# Antibody Fv design against a bacterial DUF2960 domain-containing protein

Target, a bacterial DUF2960 domain-containing protein: MARQVTYTFKGETKTIAFSYAKHHDLYEAVAEAEGIDLTKFLAMEQQIAMTSRKGAKAEKDYRKVEFARFGFSNIHFVRDEEPEA

Starting Fv, numbered sequentially along each chain: VH: EVTLKESGPALVKPTQTLTLTCTFSGFSLSTKGEGVGWIRQPPGKALEWLANIRSDDLKYYNPSLKNRLTISKDTSKNQVVLTMTNMDPVDTATYYCARRRSSGFDVWGQGTMVTVSS VL: DIQMTQSPSSLSASVGDRVTITCLASEDVYEILAWYQQKPGKAPKLLIYAADELQSGVPSRFSGSGSGTDYTLTISSLQPEDFATYYCQQGEDRPWTFGGGTKVEIK

Predicted starting complex, target first:
Amino acid sequence: MARQVTYTFKGETKTIAFSYAKHHDLYEAVAEAEGIDLTKFLAMEQQIAMTSRKGAKAEKDYRKVEFARFGFSNIHFVRDEEPEA
Amino acid sequence: EVTLKESGPALVKPTQTLTLTCTFSGFSLSTKGEGVGWIRQPPGKALEWLANIRSDDLKYYNPSLKNRLTISKDTSKNQVVLTMTNMDPVDTATYYCARRRSSGFDVWGQGTMVTVSS
Amino acid sequence: DIQMTQSPSSLSASVGDRVTITCLASEDVYEILAWYQQKPGKAPKLLIYAADELQSGVPSRFSGSGSGTDYTLTISSLQPEDFATYYCQQGEDRPWTFGGGTKVEIK
């Protein structure tokens, strides 16, 4: 039922369990794990989604920039052959 | 048991506005992580995602249709409403509501057929 | 938008056969991919989520695999009740797009 997510936050690589019932995506899960408040981020992401002519690309670019600013990188699901952090 | 059911008109004339209601039970849109989406399927064709609303009231629309769609919820009634303006015969389809989680659309309504014709 | 190319569009197989359906994404969907079964006149039913996780209540003869852009649904021993149309869907980027479907017919 649960998958593992790995990410780097401010230079430290971590692994957490991901709940498909609790979180909308990996990004919200890792932000919760690090105590990052996403209220302003989500409001801006929705605004971009509703007003941008570039659609999903604009949302994706915004997410990439903002999560890097928060200190995240390399957010992904752990594959069977990957070691846990 | 989680269930969803679509309701609305079976026949709509071109240019009219379609309003569909999804009534659900077994979960609440006040619960973190919950969402409800709308998907349509023209007869004999593939599925197309239309819109999604989350428990935190964030709303997302298929960009190809976003100027025609409005989604809203009434958490106390366990209802989600989709409005689609300026209907055209090409919009003839079965319309589904379904619960959206990060795992995909895990529970679907039975669907409601909407025909757009003069 | 991420296009999902599903193949084959249709197939016929005998009871007991191993059936494989493929789904090719136009860009990486990071295993955020679901498979649905739809029988005539019915709503779709979720079979597989997260590329390889079996939904509760789905028979174990169904399995999913893949990563990146290439994903596969396998039915290890086809049963008479498996005739249906199968769809993949990516959940990485909105709009959450579906494949064109694969109709499975039992000989």

All structures and effects on binding here are computational predictions, not measurements.

## 1. Heavy-chain Arg54Lys

This replacement gives a large predicted loss and is dropped. Arg54 lies against target His24, hydrogen-bonds to it and forms a salt bridge with target Glu28, whereas the mutant cannot be placed reliably. Lysine keeps the charge, so arginine's flat, hydrogen-bonding guanidinium group probably matters.

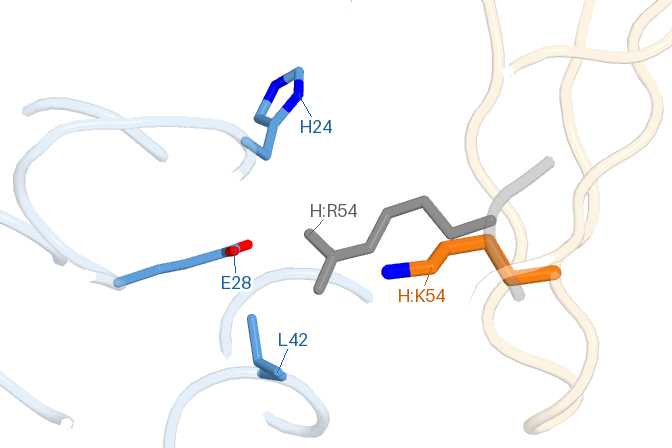
Heavy-chain Arg54Lys, with the old side chain gray, the new one orange, and target His24, Glu28 and Leu42 blue. Here and below, any dashes link polar atoms that lie close in one sampled model; the text follows the consensus of the predictions, so the two can differ.

## 2. Heavy-chain Arg101Gln; light-chain Tyr30Asp and Asp93Trp

The modelled interaction gets stronger, making this the best design so far. Light-chain Trp93 trades aspartate's salt bridge with target Lys60 for packing against target Tyr27, Lys60, Arg63 and Lys64, whose ring and long aliphatic stems plausibly suit an indole. Heavy-chain Gln101 adds a hydrogen bond to the target Ala21 backbone, while light-chain position 30 still only grazes target Phe77. No replacement can be credited alone.

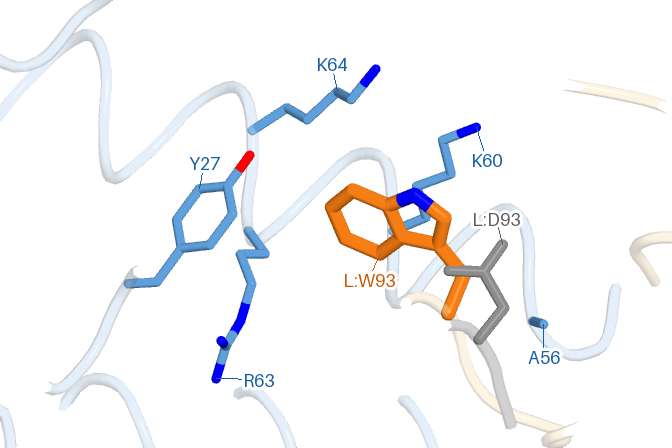
Light-chain Asp93Trp with target Tyr27, Lys60, Arg63 and Lys64.

## 3. Heavy-chain Gly33Phe and Arg100Lys

Predicted binding is greatly reduced, and neither replacement is kept. Phe33 rests on target Ala21 and Lys22, which glycine hardly reaches, and position 100 has no stable target contact before or after. Packing against target Gln46, Glu59 and Phe77 is lost elsewhere, suggesting a shifted fit.

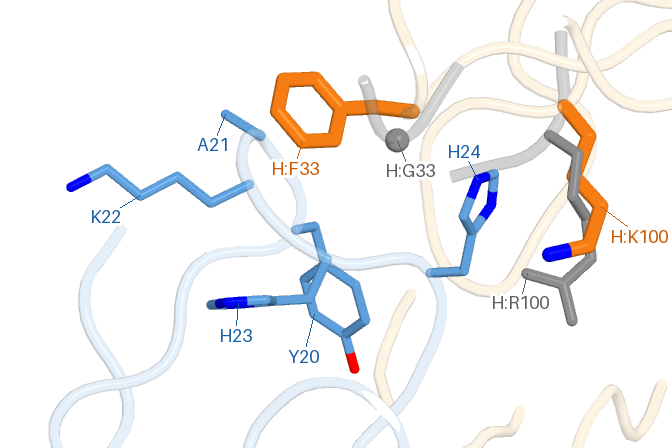
Heavy-chain Gly33Phe and Arg100Lys with target Tyr20 through His24.

## 4. Heavy-chain Gly33Phe; light-chain Ile32His

The pair brings a large predicted loss and is discarded. Light-chain His32 retains isoleucine's contact with target Phe77, adding target Leu26 and a hydrogen bond to target Tyr20. Heavy-chain Phe33, however, only brushes target His24. Losses elsewhere, including the salt bridge from heavy-chain Lys32 to target Glu32, may outweigh the additions.

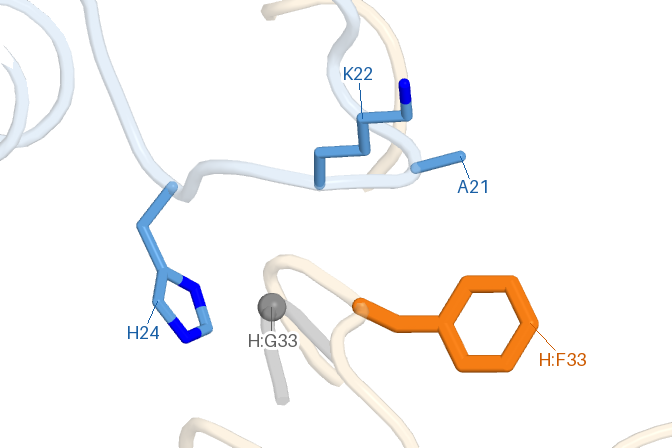
Heavy-chain Gly33Phe with target Ala21, Lys22 and His24.

## 5. Heavy-chain Asp56Thr and Gln101Arg; light-chain Trp93Leu

The modelled interaction gets much weaker, so mutant 2 stands. Light-chain Leu93 reaches target Ala56 and Lys60 but gives up Tyr27, Arg63 and Lys64. Heavy-chain Arg101 loses the hydrogen bond to target Ala21, and heavy-chain position 56 has no lasting contact either way. Reduced packing at 93 is one plausible cause.

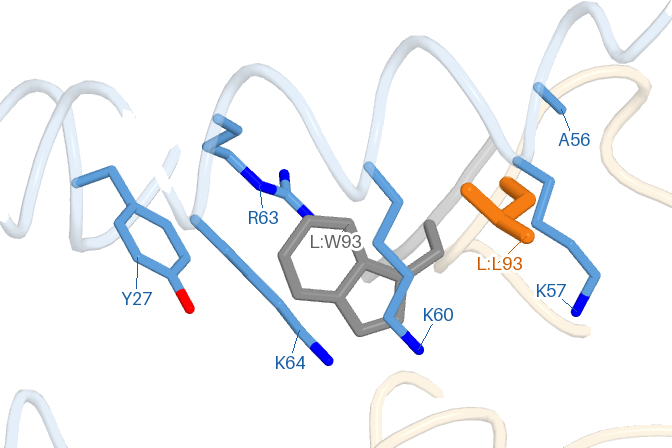
Light-chain Trp93Leu with target Tyr27, Ala56, Lys60, Arg63 and Lys64.

## 6. Heavy-chain Glu34Ala; light-chain Arg94Leu

A large predicted loss rules this mutant out. Light-chain Arg94 forms salt bridges with target Glu45 and Glu59; leucine instead touches target Ala49 and bonds to Glu59 through its backbone. Heavy-chain position 34 only skims target His24 in both designs, so the missing charge pairs are the likelier explanation.

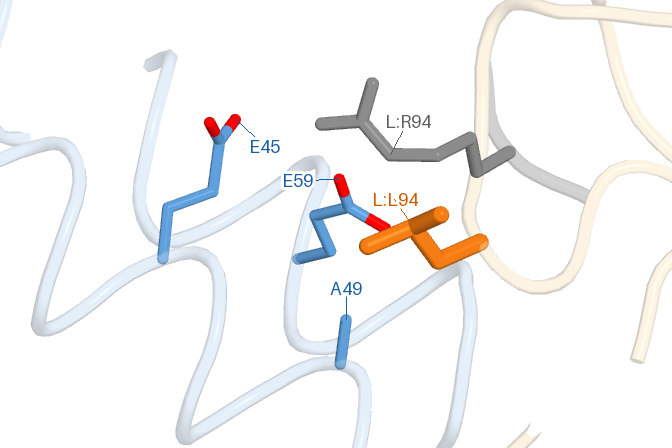
Light-chain Arg94Leu with target Glu45, Ala49 and Glu59.

## 7. Heavy-chain Lys32Trp and Arg54Asn; light-chain Trp93Tyr

Predicted binding is sharply reduced, and the mutant is set aside. Its placement is too uncertain to assign contacts. The heavy-chain replacements remove the charges that pair with target Glu32 and Glu28, a plausible cost, though the smaller ring at light-chain 93 may also contribute.

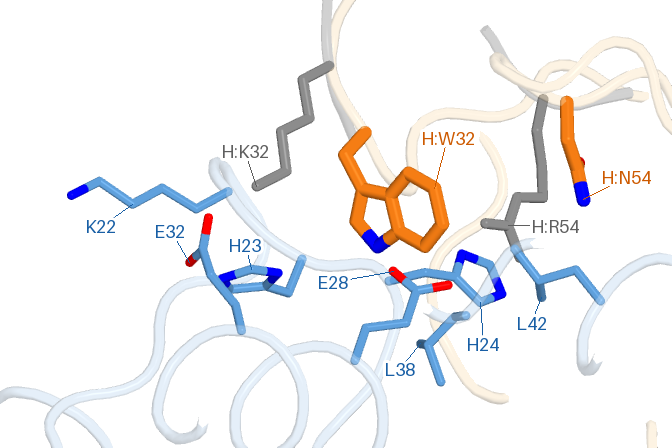
Heavy-chain Lys32Trp and Arg54Asn with target His24, Glu28 and Glu32.

## 8. Heavy-chain Gly33Phe

Alone, this replacement weakens the modelled interaction and is not kept. The ring covers target Ala21, Lys22 and His23, where glycine offers little. Meanwhile light-chain Glu31 loses its salt bridge with target Arg3, and light-chain Ala50 leaves target Phe77. The added bulk may unsettle the light chain's fit.

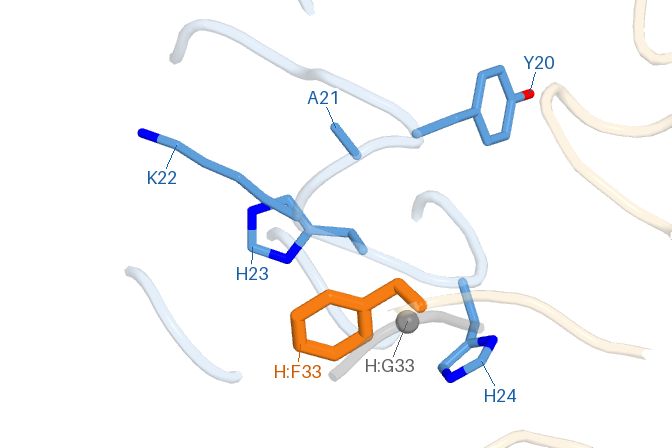
Heavy-chain Gly33Phe with target Tyr20 through His24.

## 9. Heavy-chain Gly33Phe and Gly104Leu

Together these give a predicted gain over mutant 2 and become the best design so far. Leu104 meets target Met1 and Tyr20, where glycine has no stable contact. Phe33 now lies along target Lys22, His23 and His24, and heavy-chain Arg100 gains a hydrogen bond to that His24. Comparison with mutant 8 shows that Leu104 turns a loss into a gain, perhaps through nonpolar packing on the tyrosine ring. Whether it needs Phe33 is not isolated.

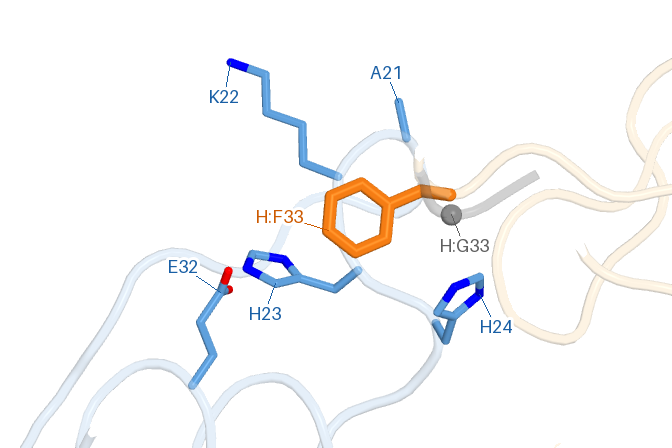
Heavy-chain Gly33Phe with target Ala21 through His24 and Glu32.

## 10. Light-chain Ile32His

Predicted binding is improved, and this becomes the best design so far. Both side chains sit against target Leu26 and Phe77, so their own contacts do not explain the gain. It may come from neighbors: light-chain Asp30 now hydrogen-bonds to the target Phe77 backbone, and light-chain Glu53 meets target Arg3. The same histidine appears in mutant 4, so its value may depend on its surroundings.

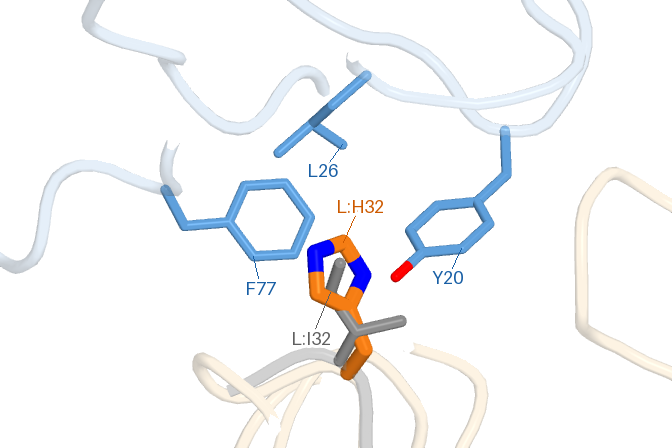
Light-chain Ile32His with target Tyr20, Leu26 and Phe77.

## 11. Heavy-chain Leu104Phe

The modelled interaction gets far weaker, so leucine stays. Leu104 presses against target Tyr20, while the mutant has no dependable bound arrangement. A site that accepts glycine and favors leucine may lack room for a rigid ring.

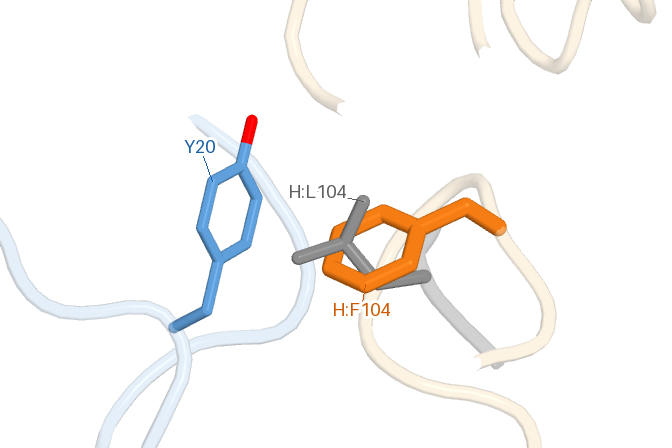
Heavy-chain Leu104Phe with target Tyr20.

## 12. Heavy-chain Asp56Tyr and Ser102Trp; light-chain Glu31Thr

The predicted loss is large, and all are dropped. Beforehand, heavy-chain Ser102 fits against target Tyr20 and His24 and bonds to the latter's backbone, light-chain Glu31 pairs with target Arg3 and Arg79, and heavy-chain Asp56 is peripheral. Crowding and lost charge pairing are both possible, but the mutant's contacts cannot be reliably modelled.

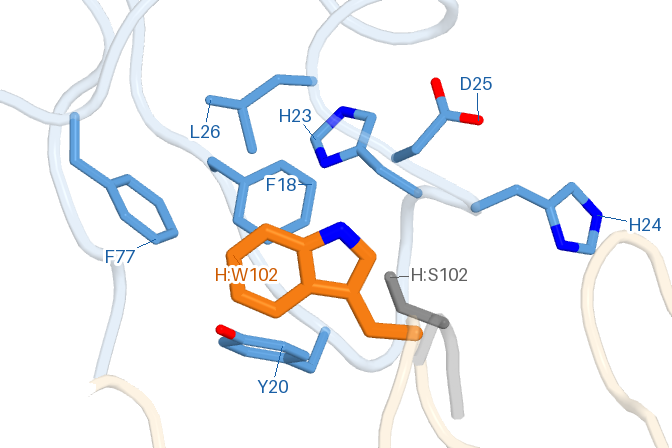
Heavy-chain Ser102Trp, laid onto the earlier design's pose, with target Tyr20, His24 and Leu26.

## 13. Heavy-chain Phe33Gly; light-chain Glu53Lys and Trp93Asp

Predicted binding is reduced, leaving mutant 10 in place. Light-chain Asp93 forms salt bridges with target Lys60 and Arg63 but loses most of tryptophan's packing. Heavy-chain Gly33 gives up close contact with target Lys22 through His24, and light-chain Lys53 scarcely meets the like-charged target Arg3. The new salt bridges apparently cannot offset these combined losses.

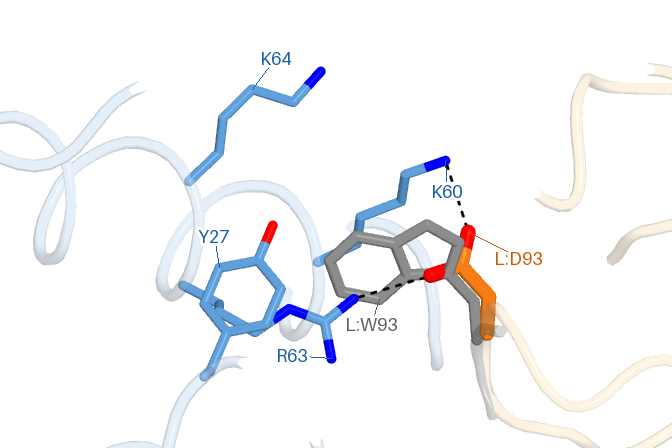
Light-chain Trp93Asp with target Tyr27, Lys60, Arg63 and Lys64.

## 14. Heavy-chain Arg54His and Leu104Glu; light-chain Arg94His

This mutant shows a large predicted loss and is rejected. No trustworthy placement emerges. The mostly neutral histidines probably cannot replace the arginines' salt bridges with target Glu28, Glu45 and Glu59, and glutamate puts a charge where leucine meets target Tyr20.

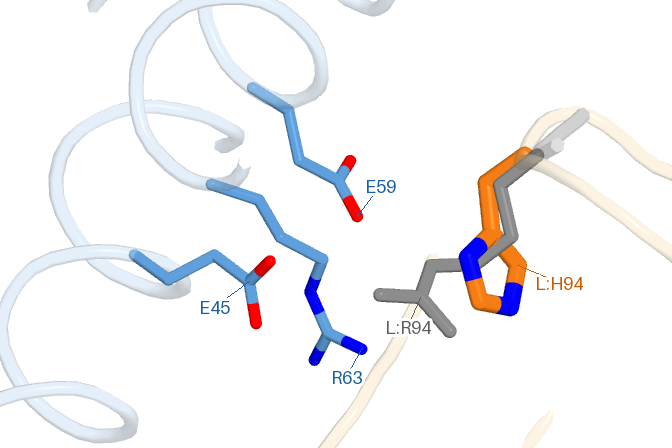
Light-chain Arg94His, laid onto the earlier design's pose, with target Glu45, Glu59 and Arg63.

## 15. Heavy-chain Leu58Asn; light-chain Asp30Thr and His32Phe

The modelled interaction weakens greatly, and none is carried forward. Heavy-chain Asn58 gains a hydrogen bond to target Gln46 but loses leucine's nonpolar contact with target Leu42. Light-chain Thr30 gives up target His76 and the bond to the Phe77 backbone. Light-chain Phe32 adds target Phe18 and Tyr20, yet this wider packing does not rescue the combination.

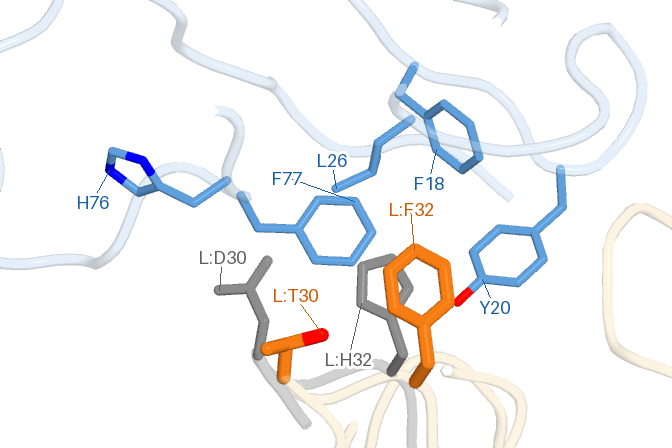
Light-chain His32Phe and Asp30Thr with target Phe18, Tyr20, Leu26, His76 and Phe77.

## 16. Heavy-chain Lys59Asn and Tyr60Glu; light-chain Tyr49Phe

The result is a predicted loss, and the mutant is not kept. Heavy-chain position 59 retains its backbone bond to target Gln46, heavy-chain position 60 loses only glancing contacts, and light-chain Phe49 keeps target Tyr20 while adding Met1. These changes explain little. The cost may be indirect, since light-chain Trp93 shifts off target Tyr27 and Lys64.

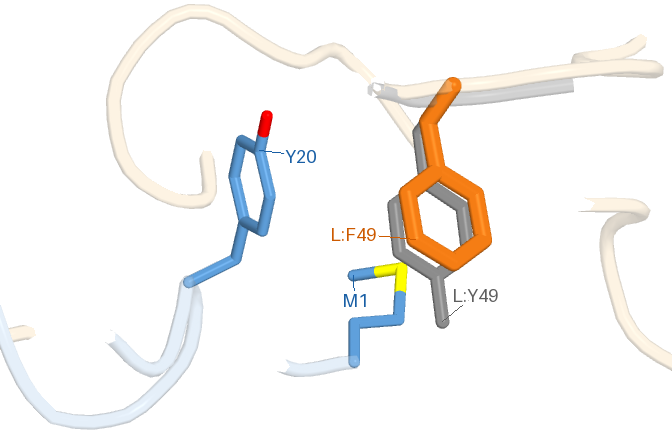
Light-chain Tyr49Phe with target Met1 and Tyr20.

## The best design and what the target favors

Mutant 10 is best overall, with a large predicted gain over the start and a confidently modelled interface. It carries heavy-chain Gly33Phe, Arg101Gln and Gly104Leu, and light-chain Tyr30Asp, Ile32His and Asp93Trp.

Final Fv: VH: EVTLKESGPALVKPTQTLTLTCTFSGFSLSTKFEGVGWIRQPPGKALEWLANIRSDDLKYYNPSLKNRLTISKDTSKNQVVLTMTNMDPVDTATYYCARRQSSLFDVWGQGTMVTVSS VL: DIQMTQSPSSLSASVGDRVTITCLASEDVDEHLAWYQQKPGKAPKLLIYAADELQSGVPSRFSGSGSGTDYTLTISSLQPEDFATYYCQQGEWRPWTFGGGTKVEIK

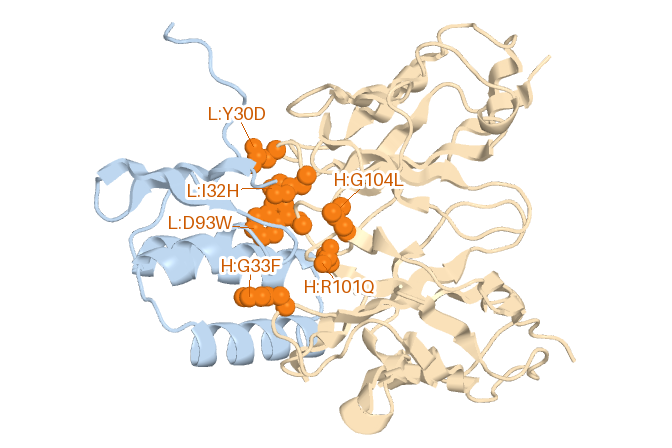
The final complex, with the target pale blue, the binder pale orange and side chains that differ from the start as orange spheres.

Around target Tyr20 through Glu28, the predictions favor heavy-chain Arg54 in CDR-H2 and a medium aliphatic side chain, Leu104, in CDR-H3. They also favor light-chain His32 in CDR-L1 against target Leu26 and Phe77. Single replacements support each choice.

Combined replacements suggest keeping a broad aromatic at light-chain 93 for target Tyr27 and the basic helix face, light-chain Arg94 for target Glu45 and Glu59, and acidic light-chain residues 30 and 31 for the target Phe77 backbone, Arg3 and Arg79. They likewise suggest nonpolar heavy-chain Leu58 and small heavy-chain Ser102.

The predictions disfavor lysine at heavy-chain 54, phenylalanine at heavy-chain 104, and heavy-chain Phe33 without Leu104. More generally, they argue against adding local packing at the expense of contacts elsewhere in the interface.